Mutating a Minibinder Against a Cupin Domain

The target is a cupin domain-containing protein from Pseudomonadota.

Target sequence: MIIRQAQVPPHVNAKPGWGRVDTFRLSDAGALTQFGASLQVLSPGAKASIRHWHEHVDEFLFVVSGEVTVTENDGHHTLVPGDAACWPAGIANGHTVSNRSDAPCSYLIVGTRGLDQSGHYVADPDNPDATNGRADG

Starting binder sequence: GSKTYTLKIKFPDIDDYDLHYLVDIAQRRLEEREEENGGEPSDEEFNELMEELIEEYLEEEEEEVQ

The predicted pose of the binder on its target:
């Protein structure tokens, strides 16, 4: 089944302090069930998540356009188109994805399904006294 | 560390971005509660708060879409 991205309506989110994220749920449009695969487009300054890791989910990210910031236990990493991030299930590497550039960015995000979807959520150590907004530290 | 919370509840079909936003709110509320009451928040308190937030959020999403 061919999925045309332009024919998939995005889920649009723009919560206070998080910026705008458009999510195109390509795998759901194709009725896949064993993993989810979405294209996410982040407006400048947006973030897609808080720092987290999954007990039973492998996650894979692949940059399509622009600059993507990935934050992990060891710090911030700028990824460019063609770069990837892998987060194996059960590895306590707290990660989040954001756009710290002045232009839109996009990436494919893939996560496995079929097990417990429990997540481990790390309080942001770089924001001890404020809301978990866009600030880094 | 001591500020890692584990979500164990089964949740409805909710967008991951929205779920993480609710976790962020829950963590801030637990921090405020700890400062006021002096007790250390538990995973049970986190999961109870998440159930309330998810229910409230889905009701608000429904109203805004309608």
């Amino acid at each position: 089944m061919i999925i045309r991205q332009a024919q998939v309506p995005p889920h649009v989110n723009a919560k206070p302090g998080w910026g705008r994220v458009d999510t195109f749920r390509l795998s759901d449009a194709g009725a896949l069930t064993q993993f989810g695969a979405s294209l996410q487009v982040l407006s400048p300054g947006a973030k897609a998540s808080i720092r987290h890791w999954h007990e039973h989910v492998d996650e894979f990210l692949f940059v399509v356009s622009g600059e993507v910031t990935v934050t992990e236990n060891d710090g911030h990493h700028t990824l460019v188109p063609g770069d990837a991030a892998c987060w194996p299930a059960g590895i306590a590497n707290g990660h989040t994805v954001s756009n710290r550039s002045d232009a839109p960015c996009s990436y494919l995000i893939v996560g496995t399904r079929g097990l417990d979807q429990s997540g481990h959520y790390v309080a942001d150590p770089d924001n001890p006294d404020a809301t978990n907004g866009r600030a880094d530290g | 560390g001591s500020k890692t919370y584990t979500l164990k509840i089964k949740f409805p079909d909710i967008d991951d971005y929205d779920l993480h936003y609710l976790v962020d709110i829950a963590q801030r509320r637990l921090e405020e509660r700890e400062e006021e009451n002096g007790g250390e928040p538990s995973d049970e308190e986190f999961n109870e708060l998440m159930e309330e937030l998810i229910e409230e959020y889905l009701e608000e999403e429904e109203e805004e879409v309608q």

All structures and binding outcomes here are computed predictions, not measurements.

Round 1. Binder V23, in the first helix, packs against target I50 and Y121. What does V23I do? Result: Predicted affinity is essentially unchanged, and the starting design remains the baseline, the best design so far. Isoleucine touches the same residues, so its extra methyl group apparently fits without adding anything useful.

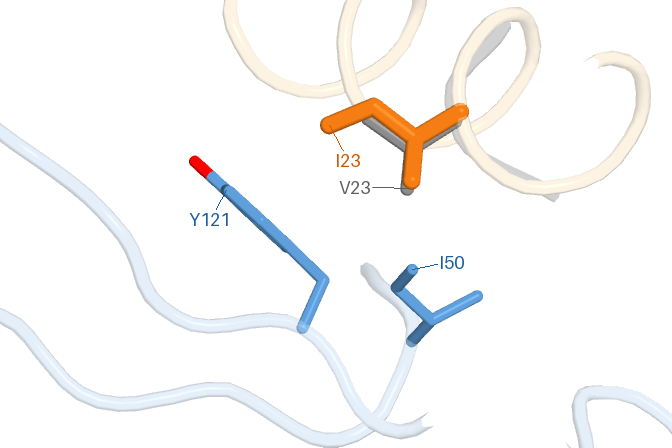
V23I beside target I50 and Y121, with the old side chain gray, the new one orange and target residues blue. In every panel, a dashed line is a polar contact in that particular model; the text goes by what most predictions agree on, which may be fewer bonds.

Round 2. Binder K3 makes a backbone hydrogen bond with target A123, D15 bonds to target N13 and R25, Y21 rests on target K15 and W18, and Q27 meets target Y121 and A123. How does K3V+D15Y+Y21P+Q27W fare? Result: It scores below the baseline and is dropped. The model cannot place this binder reliably. Proline within a helix is a plausible culprit, since it breaks backbone hydrogen bonding, but no mutation is isolated.

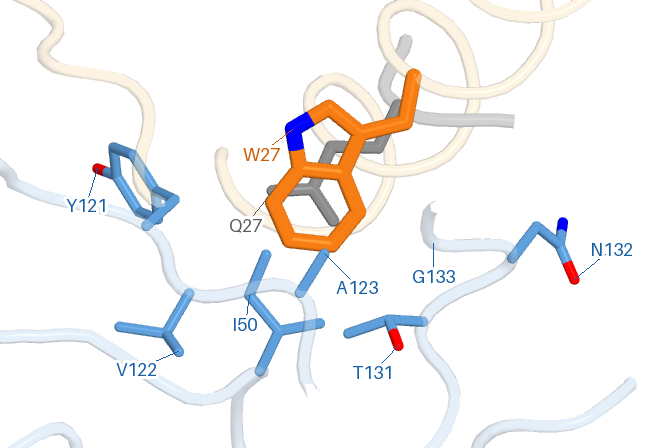
Q27W with target I50, Y121, V122, A123 and T131 to G133.

Round 3. Binder Q27 hydrogen-bonds to the backbone of target Y121 and packs on A123. What follows from Q27A alone? Result: The calculation shows no real preference, and the baseline stays. Alanine only grazes A123, while binder E31 picks up contact with target P125. The glutamine's hydrogen bond appears dispensable, or else the new contact compensates.

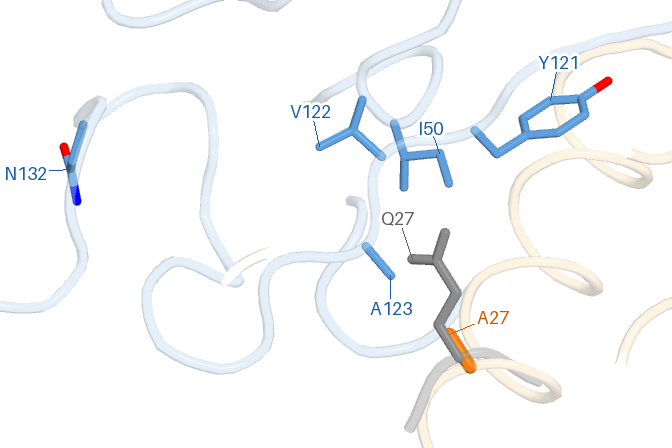
Q27A with target I50, Y121, V122, A123 and N132.

Round 4. Binder H20 sits among target W18, S49, I50, H52 and Y121 and hydrogen-bonds to the I50 backbone. Binder Y57, in the second helix, has no steady partner. What is the effect of H20S+Y57D? Result: The pair is predicted to diminish binding and is discarded. No dependable pose emerges. Serine is probably too small to fill the histidine's site, though the aspartate may contribute.

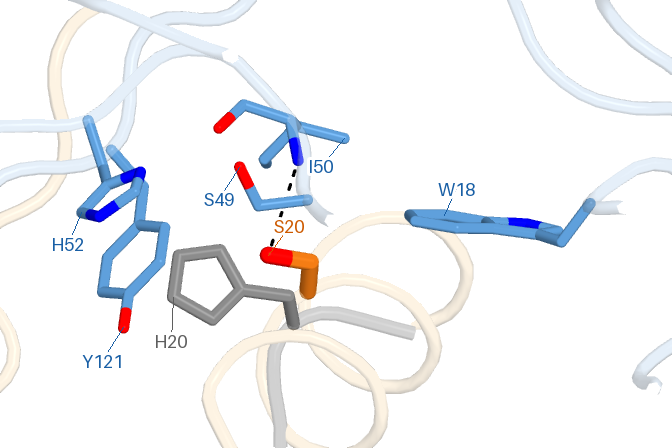
H20S among target W18, S49, I50, H52 and Y121.

Round 5. Binder Y5 pairs its backbone with target Y121, and D15 engages target N13 and R25. Binder D16 lacks a steady contact, and R28 brushes target T131 and N132. Where does Y5V+D15S+D16Y+R28L land? Result: It underperforms in silico and is set aside. Its placement on the target is uncertain, so contacts cannot show which mutation is responsible.

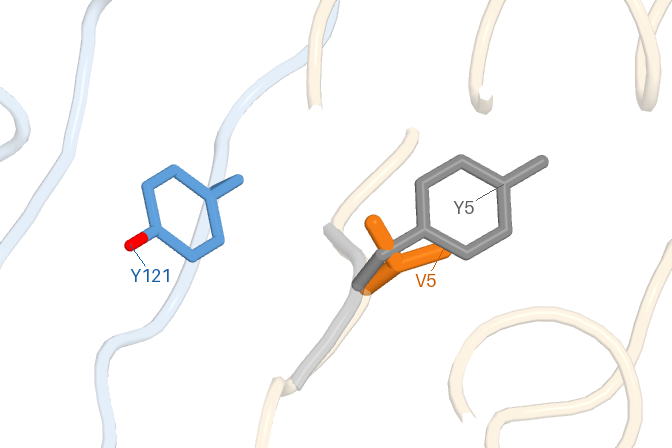
Y5V beside target Y121.

Round 6. Binder H20 again lies in the site around target W18, I50 and H52, with Y57 making no lasting contact. What about H20Q+Y57W? Result: Predicted affinity decreases, so the baseline holds. The binding geometry is unresolved. Glutamine can hydrogen-bond but has no flat ring, which suggests that this site values histidine's shape, although position 57 has changed both times too.

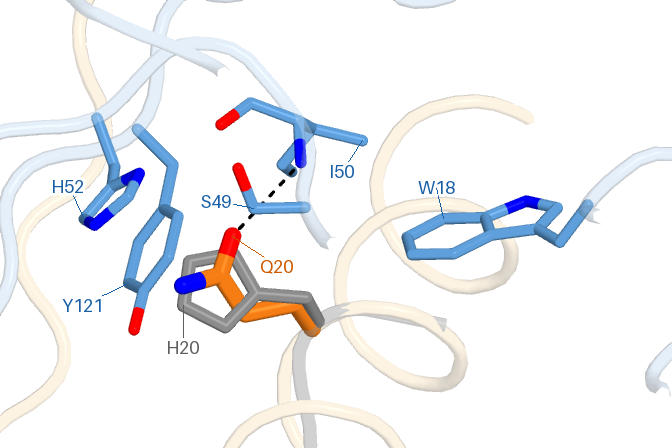
H20Q among target W18, S49, I50, H52 and Y121.

Round 7. Binder Y17 packs on target N13, K15, W18, V21 and A48 and bonds to the K15 and G19 backbones. Binder D24 touches target W18, I50 and N132, while K3 meets target A123 and D15 meets target N13 and R25. How does K3S+D15S+Y17W+D24F compare? Result: The calculation disfavors it, and it is not kept. The model finds no convincing docking. Larger aromatics at 17 and 24 may crowd the surface around target W18.

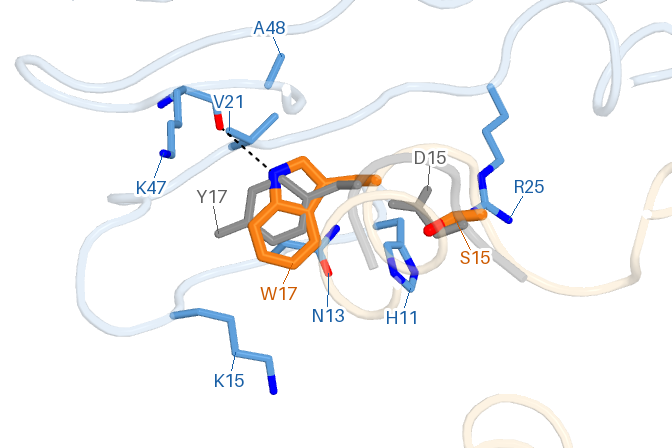
Y17W and D15S with target H11, N13, K15, V21, R25, K47 and A48.

Round 8. Binder D15, in a loop, hydrogen-bonds to target N13 and forms a salt bridge with R25. What does D15S do by itself? Result: It scores level with the baseline, which stays. Serine keeps only a faint contact with R25. The salt bridge seems to be worth little, as is common near solvent, so D15S alone is unlikely to explain rounds 5 and 7.

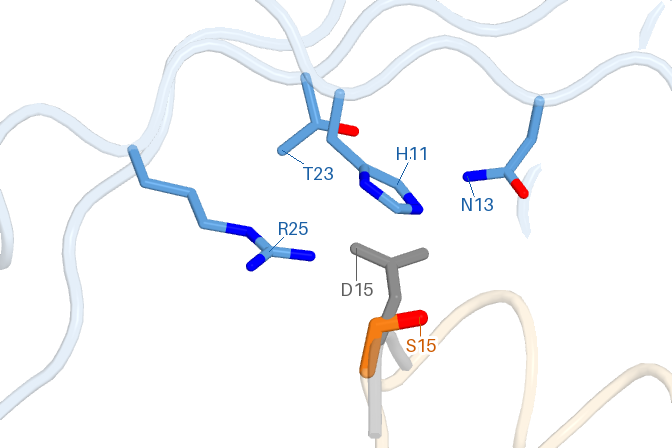
D15S near target H11, N13, T23 and R25.

Round 9. Binder T4, on the strand that pairs with the target, packs against target H120. What happens with T4V? Result: It is predicted to boost binding and becomes the baseline. Valine keeps H120 and also reaches target W53. Exchanging a hydroxyl for a methyl preserves the branched shape that strands favor and probably suits these aromatic neighbors better.

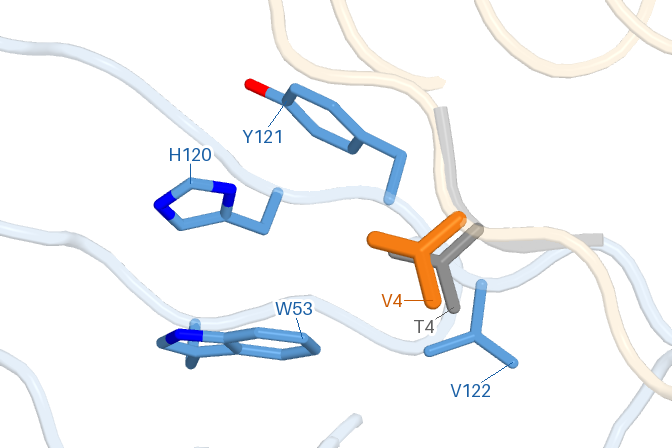
T4V with target W53, H120, Y121 and V122.

Round 10. Binder Y5 pairs with the backbone of target Y121, and Y17 fits among target N13, K15, W18, V21 and A48. What comes of Y5E+Y17W? Result: Predicted affinity decreases sharply, and the pair is rejected. No trustworthy complex is obtained. Glutamate could destabilize the strand, and tryptophan lacks the hydroxyl that likely bonds to the target backbone; either might account for the loss.

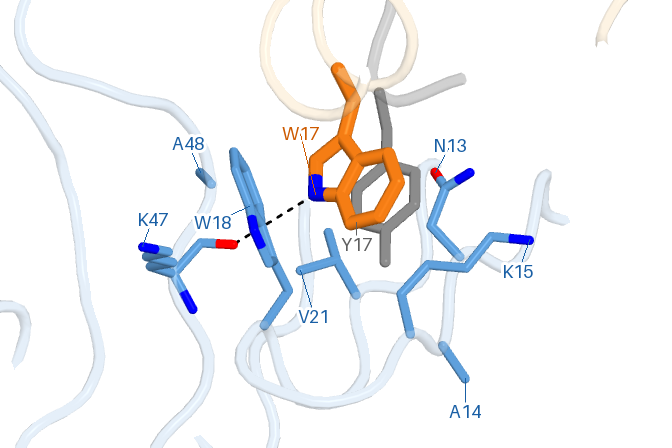
Y17W with target N13, A14, K15, W18, V21, K47 and A48.

Round 11. In the current baseline, binder Y57 lightly touches target K15. How does Y57K fare? Result: It outperforms the baseline in silico and is carried forward. The lysine lies near the like charge of K15, which would ordinarily be unfavorable, while binder K10 gains packing on target D116. The local contacts do not explain the improvement.

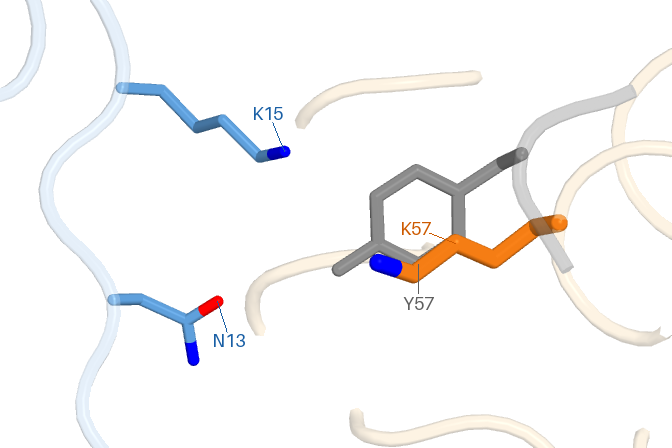
Y57K near target N13 and K15.

Round 12. Binder Y5 is backbone-paired with target Y121, and Q27 bonds to that same backbone while touching target A123. What is the effect of Y5V+Q27H? Result: The pair scores far below the baseline and is dropped. Valine retains the strand pairing, and histidine keeps A123 but loses the hydrogen bond. Since Q27A loses that bond harmlessly, the cause may be the missing tyrosine ring or a poorly fitting histidine.

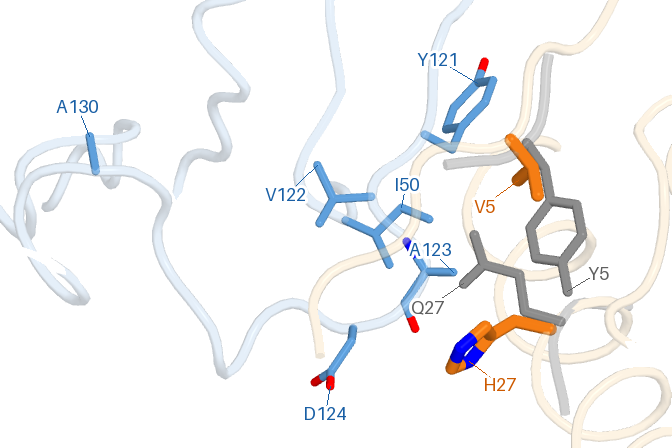
Q27H and Y5V with target I50, Y121 to D124 and A130.

Round 13. Binder K10, in a loop, rests on target D116, and Q27 still contacts target Y121 and A123. What does K10T+Q27I do? Result: The calculation favors it, and both mutations enter the baseline. Threonine packs on target Q117 and hydrogen-bonds to its backbone. Isoleucine rests on A123, and binder F46 gains contact with target Y121. A better anchored loop, a nonpolar partner for A123, or both could be responsible.

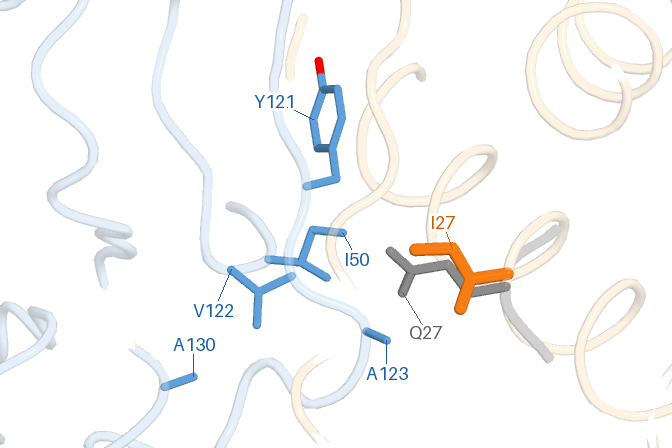
Q27I with target I50, Y121, V122, A123 and A130.

Round 14. Binder L19 grazes target Y121 and F46 packs on it, while D24 lies against target W18 and I50 and I27 against target A123. How does L19Q+D24L+I27V+F46S compare? Result: It is predicted to diminish binding greatly and is discarded. The model settles on no clear arrangement. Making L19 and F46 polar may weaken both the binder's core and its nonpolar cover for Y121.

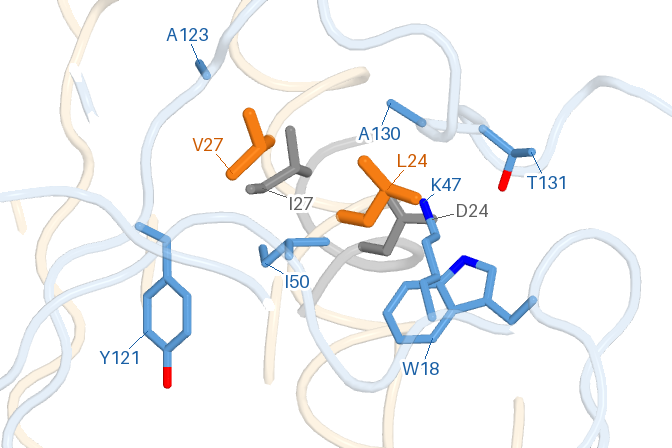
D24L and I27V with target W18, K47, I50, Y121, A123, A130 and T131.

Round 15. Binder I25, in the first helix, has no steady target contact. What follows from I25L? Result: Predicted affinity holds about even, and the baseline is retained. Leucine has no steady partner either, as expected for a conservative swap outside the main contact surface.

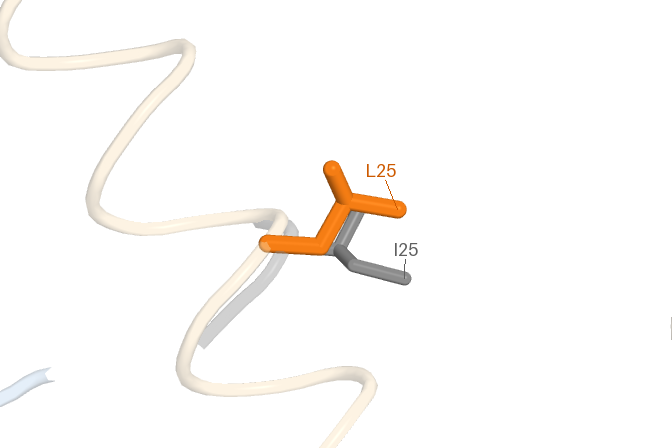
I25L, with no target residue close enough to be drawn.

Round 16. Binder S2 brushes target D124, D18 hydrogen-bonds to target H11, D24 packs on target W18 and I50, and I25 has no steady partner. Where does S2P+D18Q+D24N+I25L land? Result: Predicted affinity increases, and the whole set is adopted. Proline packs on target V122, glutamine bonds to N13, asparagine keeps I50 and bonds to the P128 backbone, and leucine grazes T131. Binder D15 gains a bond to target H11 and binder R28 a salt bridge with target D129, while binder F46 leaves Y121. Shedding negative charge near D129 may help, but only I25L has been tried alone, with little effect.

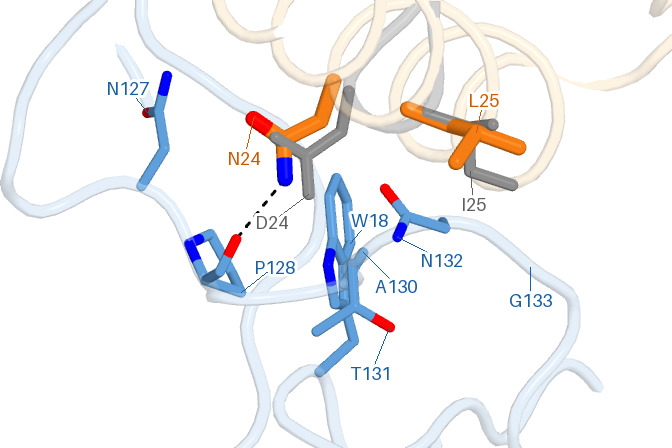
D24N and I25L with target W18, N127, P128 and A130 to G133.

Round 17. Binder I27 packs on target A123, and E60 makes no lasting contact. What happens with I27F+E60Q? Result: The pair underperforms in silico and is not kept. Phenylalanine spreads over target I50, Y121, V122 and A123; binder H20 gains packing on I50 while N24 loses it. The ring may displace its neighbors, though E60Q cannot be excluded. Broader contact need not mean a better fit.

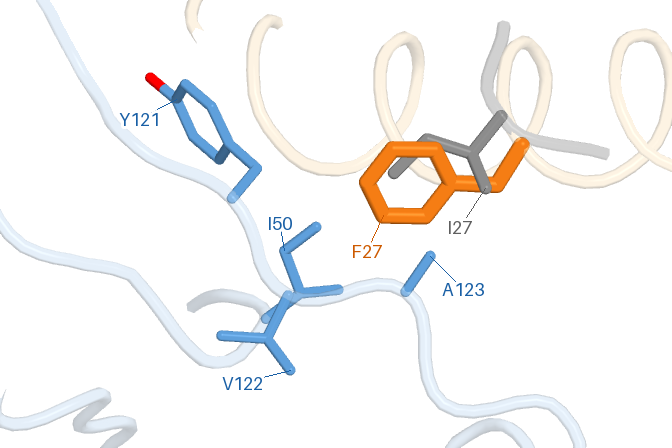
I27F with target I50, Y121, V122 and A123.

Round 18. Binder D15 bonds to target H11 and N13, L19 skims target Y121, V23 packs on target I50 and Y121, and K57 lies near target K15. What is the effect of D15T+L19I+V23S+K57Q? Result: The calculation strongly disfavors it, and the baseline stands. Threonine merely packs on H11, isoleucine and serine touch Y121, and glutamine bonds to K15. Despite some new contacts elsewhere, the binder loses its links from K3, N24 and R28 to target A123, P128 and D129, respectively. Serine's loss of I50 may let the helix shift, but this is not isolated.

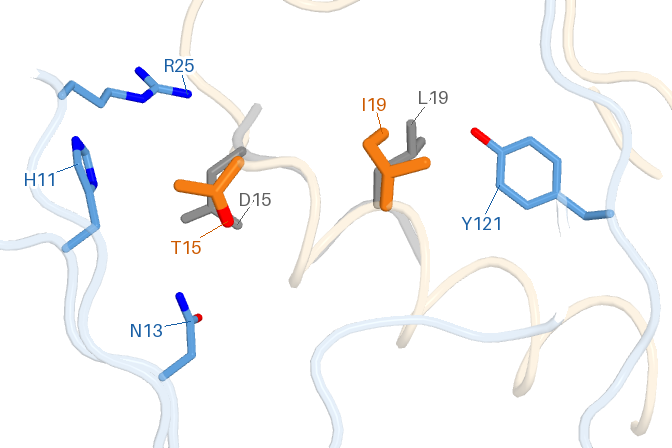
D15T and L19I with target H11, N13, R25 and Y121.

Round 19. Binder Y17 packs on target N13, K15, W18 and V21 and bonds to the K15 and G19 backbones, while I27 rests on target A123. How does Y17H+I27W fare? Result: It scores far below the baseline and is dropped. Histidine bonds to the target K47 backbone instead, and tryptophan still packs only on A123. Binder D15 and Q18 lose their bonds to target H11 and N13, respectively, and N24 leaves I50. Histidine is probably too short to replace tyrosine, and bulk at 27 may add to the cost.

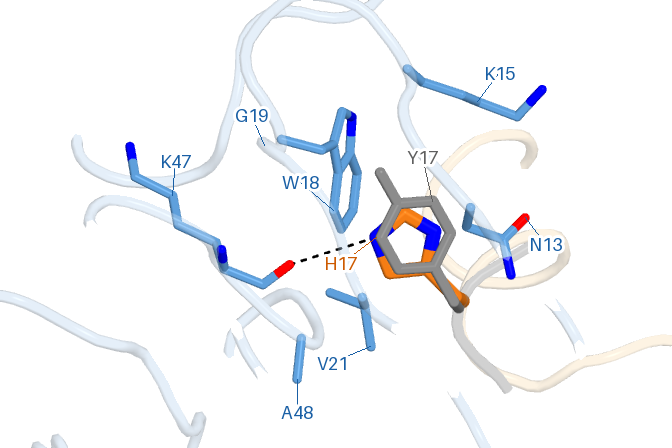
Y17H with target N13, K15, W18, G19, V21, K47 and A48.

The best design overall comes from round 16 and carries S2P+T4V+K10T+D18Q+D24N+I25L+Q27I+Y57K. It scores far above the starting design, and its predicted interface is confident.

Final binder sequence: GPKVYTLKITFPDIDDYQLHYLVNLAIRRLEEREEENGGEPSDEEFNELMEELIEEKLEEEEEEVQ

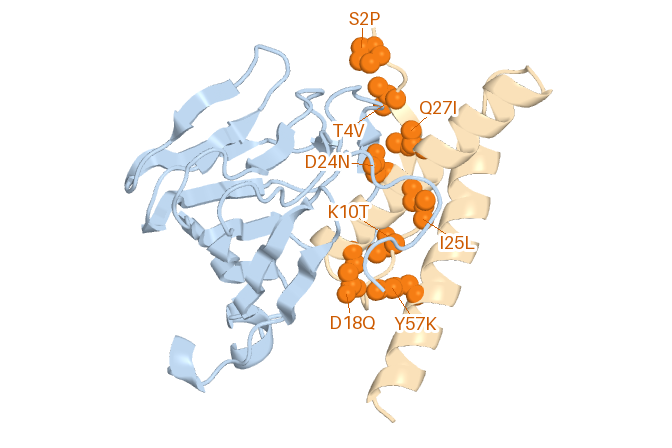
The whole final complex, with the target pale blue, the binder pale orange and side chains that differ from the start as orange spheres.

The predictions favor a binder whose residues 3 to 7 pair backbone to backbone with target G119, Y121 and A123. A nonpolar, branched residue at binder position 4, against target W53 and H120, is the clearest isolated gain. Lysine at 57 is also favored over tyrosine, for reasons the contacts leave open.

Along the binder's first helix, the predictions favor Y17 reaching the target K15 and G19 backbones, H20 nestled among target W18, H52 and Y121, and Y21 on target K15 and W18. These, like Y5, are changed only in combinations, but each such combination scores lower. Position 23 accepts valine or isoleucine against target I50 and Y121, and position 27 suits a modest aliphatic side chain beside target A123. Neutral polar residues at binder positions 10, 18 and 24, along with proline at 2, belong to favored sets, without individual credit.

The calculations argue against aromatic rings at binder position 27, proline within the helix, and small or polar replacements for L19, V23 and F46, although this evidence also comes from combined mutations. A salt bridge to target R25 appears optional, and extra contacts are no assurance of better predicted binding.